# Substitutions in a nanobody directed at a thioredoxin-like protein

A lysine on a helix, flanked by hydrophobic side chains, marks the binding site on the target, a thioredoxin-like fold domain-containing protein from Candidatus Desantisbacteria. The binder is a nanobody (VHH) of 119 residues. All structures and binding changes described here are computed, and none is confirmed by measurement.

Target sequence: MVVKIFGKDSCDVCKSMQEKFKIFLEHWNIAGRVEVKYHSIDTVDGLAEAALQDATNVPAIIIEKGGQELIRWQGRAVESKEFKPHFESLIKEGSLNLNK

Starting design: EVQLVESGGGLVQPGGSLRLSCAASGFLFRLFEMSWVRQAPGKGLEWVATISLDGSSTDYVDSVKGRFTISRDNAKKSLYLQMNSLRAEDTAVYYCAREVDDYDFFVYRGQGTLVTVSS

Structure prediction before any mutation:
Amino acid sequence: MVVKIFGKDSCDVCKSMQEKFKIFLEHWNIAGRVEVKYHSIDTVDGLAEAALQDATNVPAIIIEKGGQELIRWQGRAVESKEFKPHFESLIKEGSLNLNK
Amino acid sequence: EVQLVESGGGLVQPGGSLRLSCAASGFLFRLFEMSWVRQAPGKGLEWVATISLDGSSTDYVDSVKGRFTISRDNAKKSLYLQMNSLRAEDTAVYYCAREVDDYDFFVYRGQGTLVTVSS
Repeated sequence: MVVKIFGKDSCDVCKSMQEKFKIFLEHWNIAGRVEVKYHSIDTVDGLAEAALQDATNVPAIIIEKGGQELIRWQGRAVESKEFKPHFESLIKEGSLNLNK
Repeated sequence: EVQLVESGGGLVQPGGSLRLSCAASGFLFRLFEMSWVRQAPGKGLEWVATISLDGSSTDYVDSVKGRFTISRDNAKKSLYLQMNSLRAEDTAVYYCAREVDDYDFFVYRGQGTLVTVSS
């Protein structure tokens, strides 16, 4: 599975959403099975990818499985309750209870 | 560095009220769900309440529903817990926590503030 995040260098929310996804994927012990890709629209390649995906309203977050889009959010931060359901099968397969 | 600093604990009689505060720094506070958790003497951590990013959605453990109110002020990077109708079983160290998961609670939390409810 891939999490695509589109942002820009001046966007603290965009960078913070990348960090938020990494924190949750590590907590669920699935970080090795989910790739988080950050695309900056301040770069030629990142802007081209954002235009191709119609994802220029940053922060834009797209979850893909097998090259197919499952869901997207644009123009706002995303709560964990909104994105967790898309990882539940991976969480069940790879579950290790983290005790802190 | 992430820091969470709780305050407002103290000694109170049953039926009394306290308001807890938490000052957050080192992360973009408005982007994280926030929680209060507590640890009674000799017990494990118990989840108490959670609040959504903009404060529009709240959830509570059954034992505190109707007595406790969680709130946040994103401009001040602060989290609050209004505790009314306090009972002896509410005696605990209360922690402000950055919410990560609703099953195995894994959070950054502060050092806590002690609430003692005793005659």

Numbering is sequential along each chain and follows no antibody scheme. In the starting design, CDR1 meets that lysine, Lys20, and lies along the target's helix from Asp12 to Ile23. CDR2 touches target Glu79 in a loop, while CDR3 reaches target Phe24, His27, Trp28 and Lys84.

Mutant 1 combines E33Y in CDR1 with D104G in CDR3. Glu33 forms a salt bridge with target Lys20 and hydrogen bonds with Ser80, close to the like-charged Glu79; Asp104 only grazes target His27. In silico, affinity declines sharply relative to the starting design. The complex cannot be modelled with confidence. Loss of the glutamate's polar bonds is a plausible cause, although this pair does not separate the two substitutions.

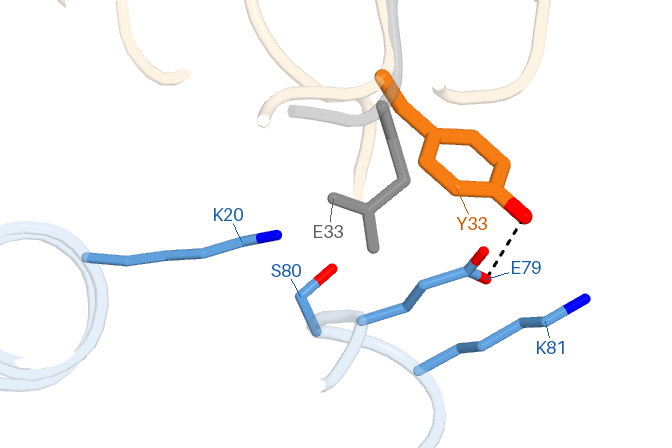
E33Y beside target Lys20, Glu79, Ser80 and Lys81, with the old side chain in gray, the new one in orange and target residues in blue. These views use one predicted model apiece and draw its polar contacts as dashes; the description keeps to bonds found in a majority of the models.

Mutant 2 carries L31I in CDR1, where Leu31 rests on target Val13 and Ser16 and makes a backbone hydrogen bond to Lys20. It is expected to bind far better than the starting design. Ile31 keeps these contacts and adds target Met17 and Ala77, and binder Leu53 now also reaches Ala77. Branching nearer the backbone probably fits this hydrophobic patch more closely. L31I is carried forward.

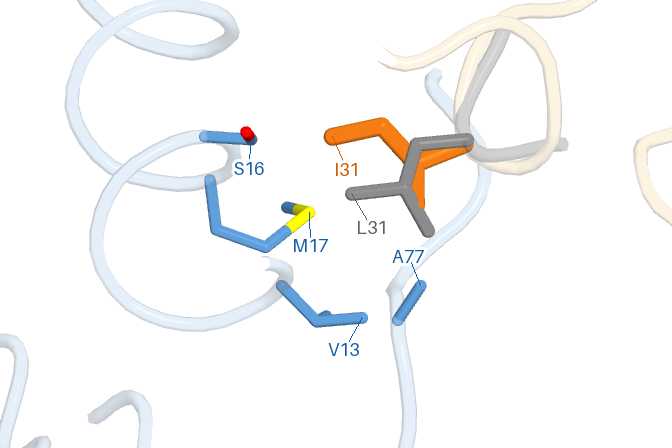
L31I with target Val13, Ser16, Met17 and Ala77.

Mutant 3 pairs L28F in CDR1 with R98S in CDR3. Leu28 lies against target Asp12, Val13 and Ser16, and Arg98 brushes target Ile23. Predicted binding is much worse than that of the best design so far. Phe28 loses Ser16, and Ser98 makes no lasting contact. New salt bridges form elsewhere, but binder Arg30, Ile31 and Phe32 lose target Asp12, Met17 and Ile23, respectively, suggesting that CDR1 sits less well on the helix.

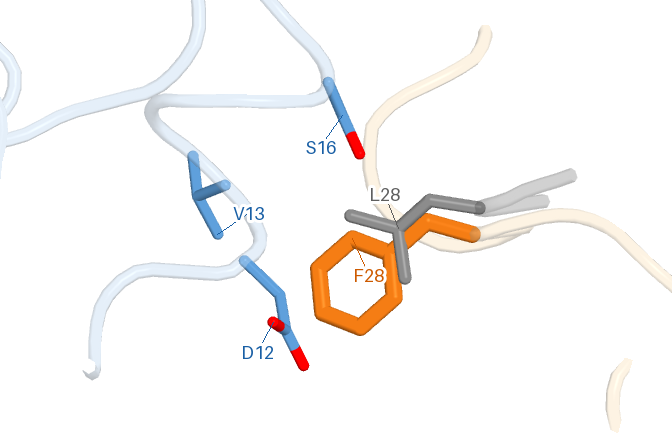
L28F with target Asp12, Val13 and Ser16.

Mutant 4 carries L28Y and F105R, replacing the same leucine and a CDR3 phenylalanine that leans on target His27. Computed affinity declines relative to the best design so far. Tyr28 and Ile31 both lose target Val13, Arg30 loses its salt bridge to target Asp12, and Arg105 finds no stable partner. Either the disturbed CDR1 or the missing ring at His27 could be responsible.

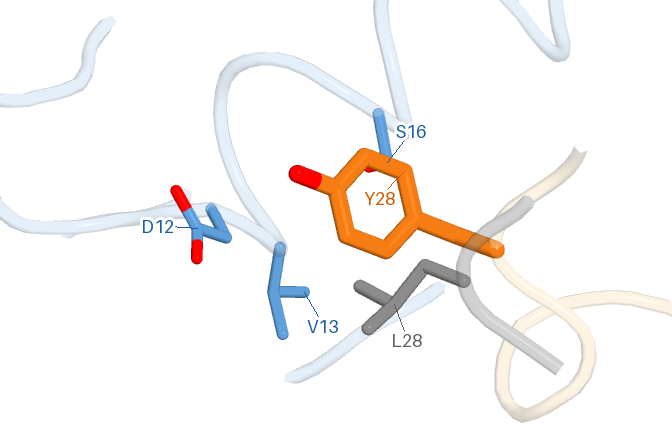
L28Y with target Asp12, Val13 and Ser16.

Mutant 5 introduces L28P and I31F, at two positions that share target Val13 and Ser16. It is expected to fall far short of the best design so far in binding. Phe31 retains the isoleucine's partners, but Pro28 touches only target Glu19, and binder Leu53 loses Ala77. Proline may reshape the loop, or the larger ring may crowd the patch.

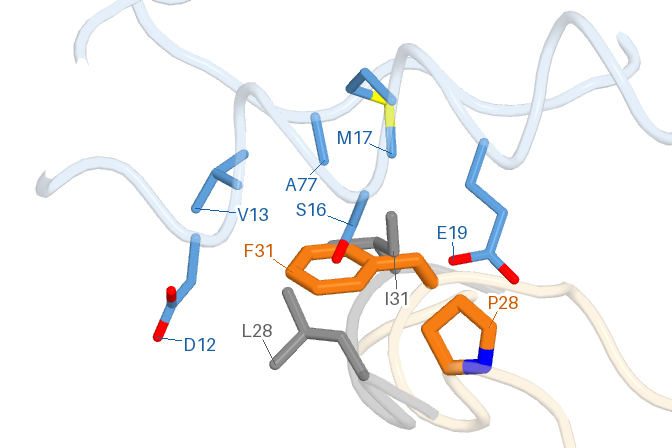
I31F and L28P with target Asp12, Val13, Ser16, Met17, Glu19 and Ala77.

Mutant 6 combines R30S with the reversion I31L. Arg30 in CDR1 forms a salt bridge with target Asp12, and Ile31 covers the patch around target Val13 and Met17. Modelled binding is much worse than that of the best design so far. Ser30 has no lasting contact, and Leu31 misses Val13. The reversion probably contributes, given mutant 2, so the value of the salt bridge remains uncertain.

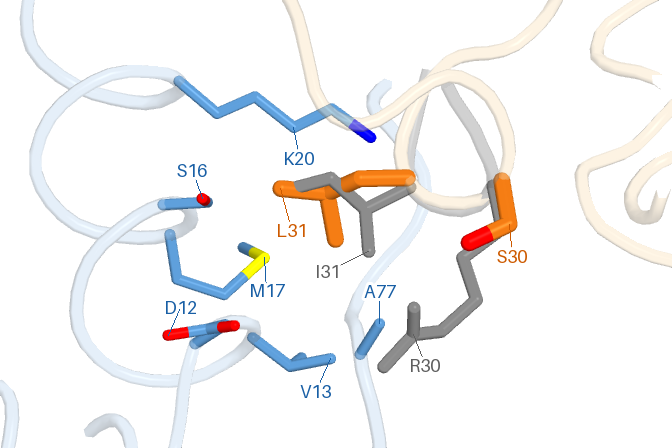
I31L and R30S with target Asp12, Val13, Ser16, Met17, Lys20 and Ala77.

Mutant 7 carries D101L in CDR3. Asp101 sits against target His27 and Trp28, hydrogen bonds to Trp28 and forms a salt bridge with Lys84. In silico, affinity drops steeply from that of the best design so far. Leu101 touches only target Ser80, and binder Phe32 loses Ile23. A hydrocarbon side chain can make neither polar bond, which likely explains the loss.

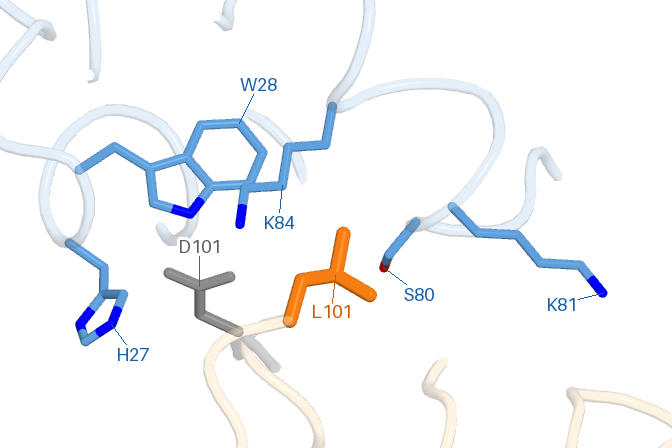
D101L with target His27, Trp28, Ser80, Lys81 and Lys84.

Mutant 8 carries L28N, replacing the leucine on target Asp12, Val13 and Ser16 with a polar residue of similar size. It is expected to roughly equal the best design so far in binding. Asn28 hydrogen bonds to Ser16 and the backbone of Asp12, which may offset the lost packing on Val13. Leu28 is retained.

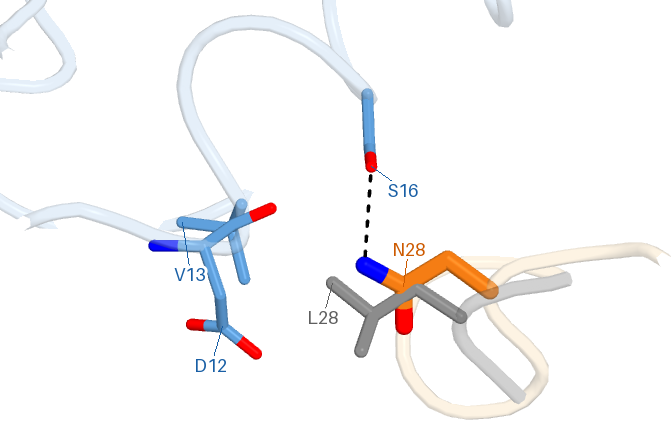
L28N with target Asp12, Val13 and Ser16.

Mutant 9 carries I31N, at the isoleucine that contacts target Val13, Ser16, Met17 and Ala77. Predicted binding is worse than that of the best design so far. Asn31 keeps the backbone bond to Lys20 and gains a hydrogen bond to Ser16, but leaves all three nonpolar partners. Here a new hydrogen bond apparently cannot repay the lost packing.

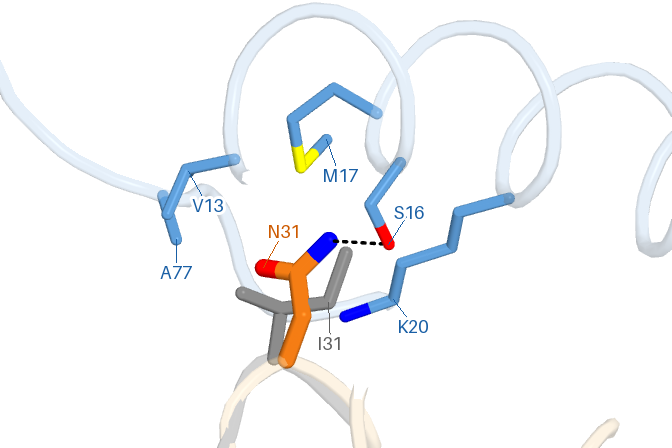
I31N with target Val13, Ser16, Met17, Lys20 and Ala77.

Mutant 10 pairs F32E in CDR1 with E99F in CDR3. Phe32 lies on target Lys20 and Ile23, whereas Glu99 scarcely reaches target Phe24. Computed affinity declines relative to the best design so far. Phe99 settles on Ile23 and Phe24, but Glu32 hardly meets Lys20 despite their opposite charges. A ring supplied from CDR3 seems not to replace the one removed from CDR1.

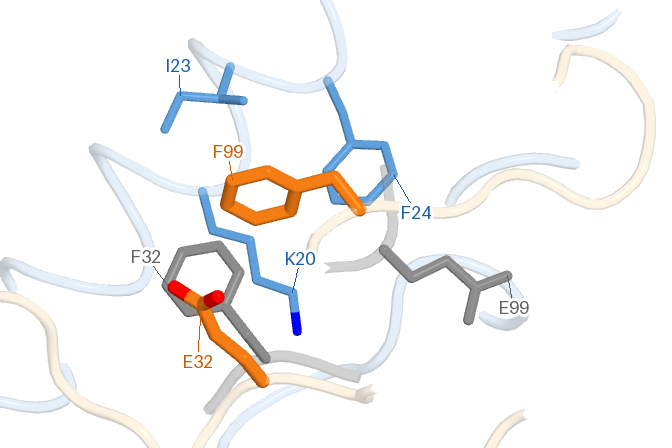
E99F and F32E with target Lys20, Ile23 and Phe24.

Mutant 11 carries E33Y alone, removing the glutamate that links target Lys20 and Ser80. It is expected to bind far more weakly than the best design so far. No reliable binding geometry emerges, so new contacts cannot be assigned. The substitution is damaging without D104G, plausibly because tyrosine is both bulky and uncharged.

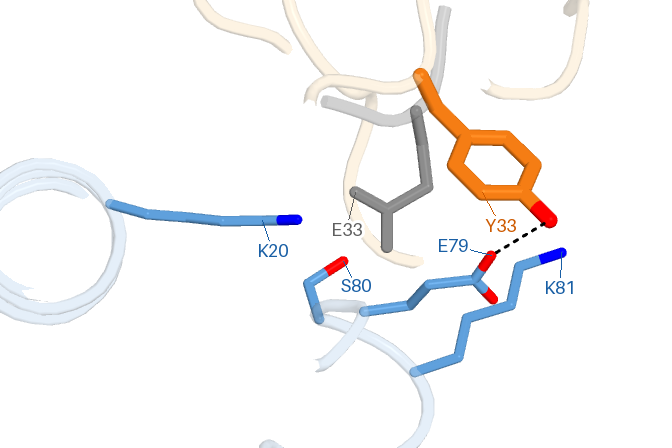
E33Y with target Lys20, Glu79, Ser80 and Lys81.

Mutant 12 carries D101F, at the aspartate bonded to target Trp28 and Lys84. Modelled binding is worse than that of the best design so far. Phe101 rests on target Ser80 and Lys84 with neither polar bond, and binder Phe32 loses Ile23. As with leucine, nonpolar contact appears a poor exchange for the carboxylate.

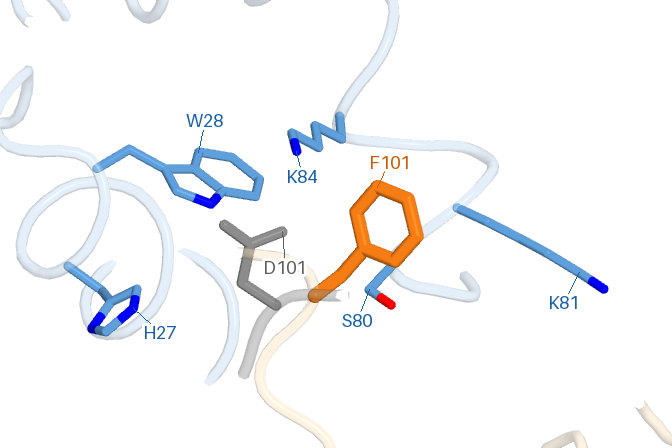
D101F with target His27, Trp28, Ser80, Lys81 and Lys84.

Mutant 13 alters CDR2 with L53F and D54P. Leu53 contacts target Ala77 and Glu79 and makes a backbone hydrogen bond to the latter, while Asp54 places a like charge near Glu79. In silico, affinity falls far below that of the best design so far. Phe53 adds target Val78 but loses the hydrogen bond, and Pro54 only skims Glu79. Proline's rigidity or the ring's bulk may distort the loop, outweighing any relief of charge repulsion.

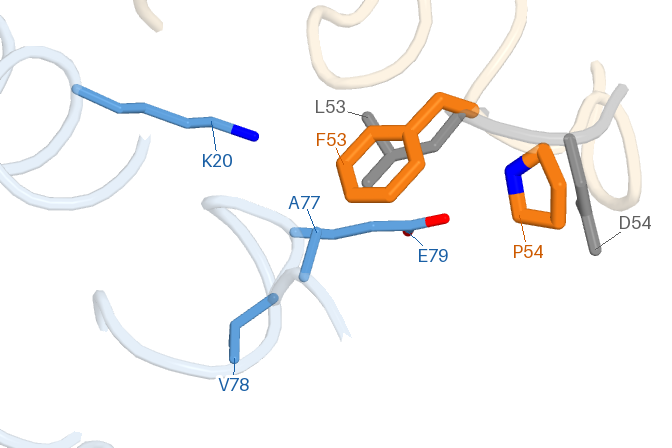
L53F and D54P with target Lys20, Ala77, Val78 and Glu79.

Mutant 14 combines E33H with D102Q in CDR3, replacing acids that pair with target Lys20 and Lys84, respectively. It is expected to fall far short of the best design so far in binding. The binder cannot be placed with confidence. Removing two partners for the target's lysines is a likely cause, though the share of each is unknown.

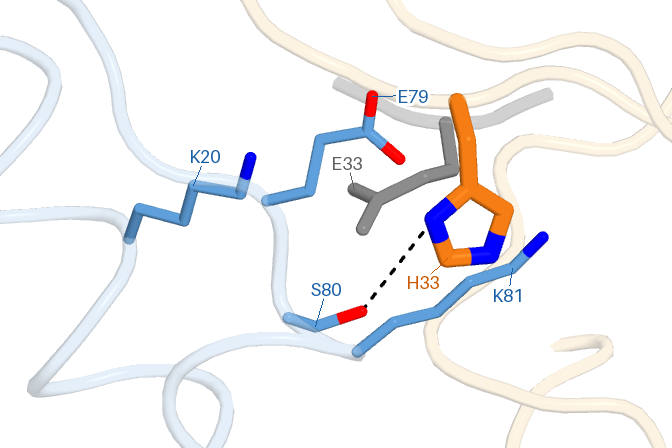
E33H with target Lys20, Glu79, Ser80 and Lys81.

Mutant 15 carries E33Q, which keeps the shape but removes the charge of the side chain bonded to target Lys20 and Ser80. Predicted binding is much worse than that of the best design so far. Gln33 makes only glancing contact with target Glu79, Ser80 and Lys81, and binder Phe32 loses Ile23. This points to a need for the negative charge itself, even beside Glu79.

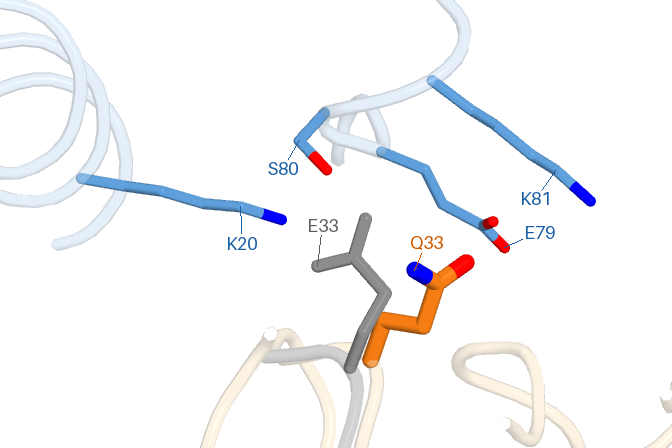
E33Q with target Lys20, Glu79, Ser80 and Lys81.

Mutant 16 alters CDR3 with V100F and Y103E. Val100 nestles against target Phe24 and His27, while Tyr103 has no persistent contact. Computed affinity declines relative to the best design so far. Neither new residue engages the target steadily, and binder Phe32 loses Ile23. The ring may be too large for the valine's place, although an effect of the added charge cannot be excluded.

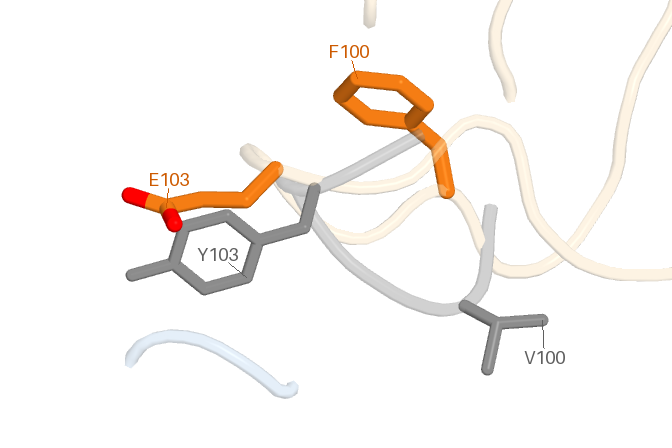
V100F and Y103E, with the old binder laid onto the new pose and no target residue close enough to be drawn.

Mutant 17 pairs F32W with S52N in CDR2. Phe32 covers target Lys20 and Ile23, and Ser52 only just reaches target Glu79. The mutant is expected to surpass the best design so far in binding. Trp32 keeps both contacts and extends to target Phe24, while Asn52 lies against Glu79 and hydrogen bonds to it, although Leu53 loses its backbone bond there. The broader ring, the amide or both may supply the gain. Both substitutions are carried forward.

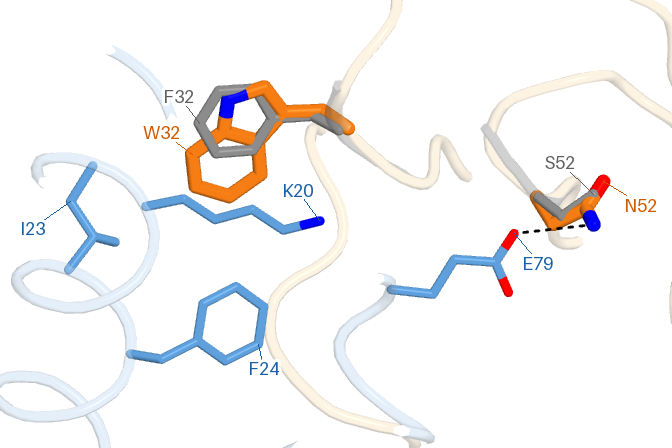
F32W and S52N with target Lys20, Ile23, Phe24 and Glu79.

Mutant 18 introduces E33Y into this updated design, where Glu33 still links target Lys20 and Ser80. Modelled binding is much worse than that of the best design so far. Tyr33 touches and hydrogen bonds to target Glu79, while binder Asn52 loses Glu79 and Ile31 loses Met17. The new bond apparently cannot replace those to Lys20 and Ser80.

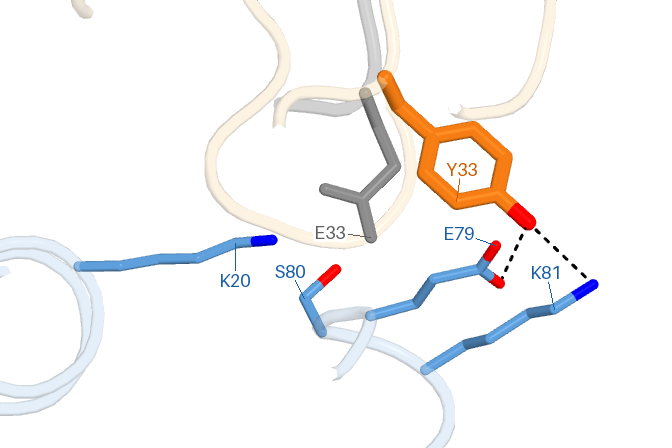
E33Y with target Lys20, Glu79, Ser80 and Lys81.

The best design overall is mutant 17, which differs from the start by L31I, F32W and S52N. It is predicted to bind far better than the starting design, and its interface is modelled with confidence.

Final design: EVQLVESGGGLVQPGGSLRLSCAASGFLFRIWEMSWVRQAPGKGLEWVATINLDGSSTDYVDSVKGRFTISRDNAKKSLYLQMNSLRAEDTAVYYCAREVDDYDFFVYRGQGTLVTVSS

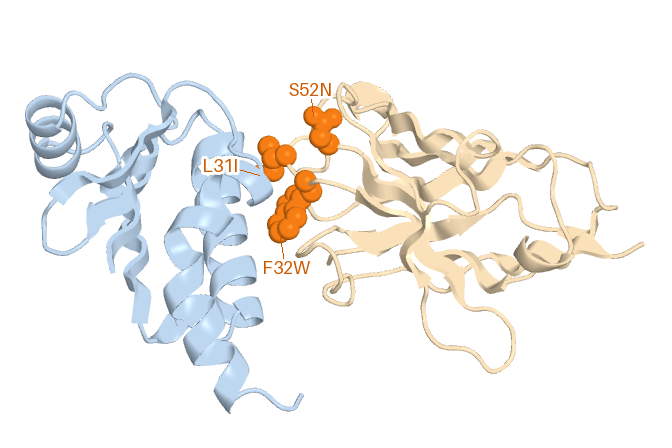
The whole final complex, with the target in pale blue, the binder in pale orange and side chains that differ from the start as orange spheres.

Against this target, the predictions favor two acidic anchors on the binder: Glu33 for target Lys20 and Ser80, and Asp101 for target Trp28 and Lys84. They also favor close nonpolar packing, with isoleucine at binder position 31 against target Val13, Met17 and Ala77. Paired substitutions give more tentative support to a large aromatic at 32, a compact hydrophobic residue at 100, and Asn52 and Leu53 beside target Glu79. Binder position 28 accepts either leucine or asparagine.

The predictions disfavor uncharged replacements for either anchor, even glutamine at 33, and a polar side chain such as asparagine at 31. Rings or proline at 28, phenylalanine and proline at 53 and 54, and removal of Arg30 also accompany weaker predicted binding, though each is seen only alongside a second substitution.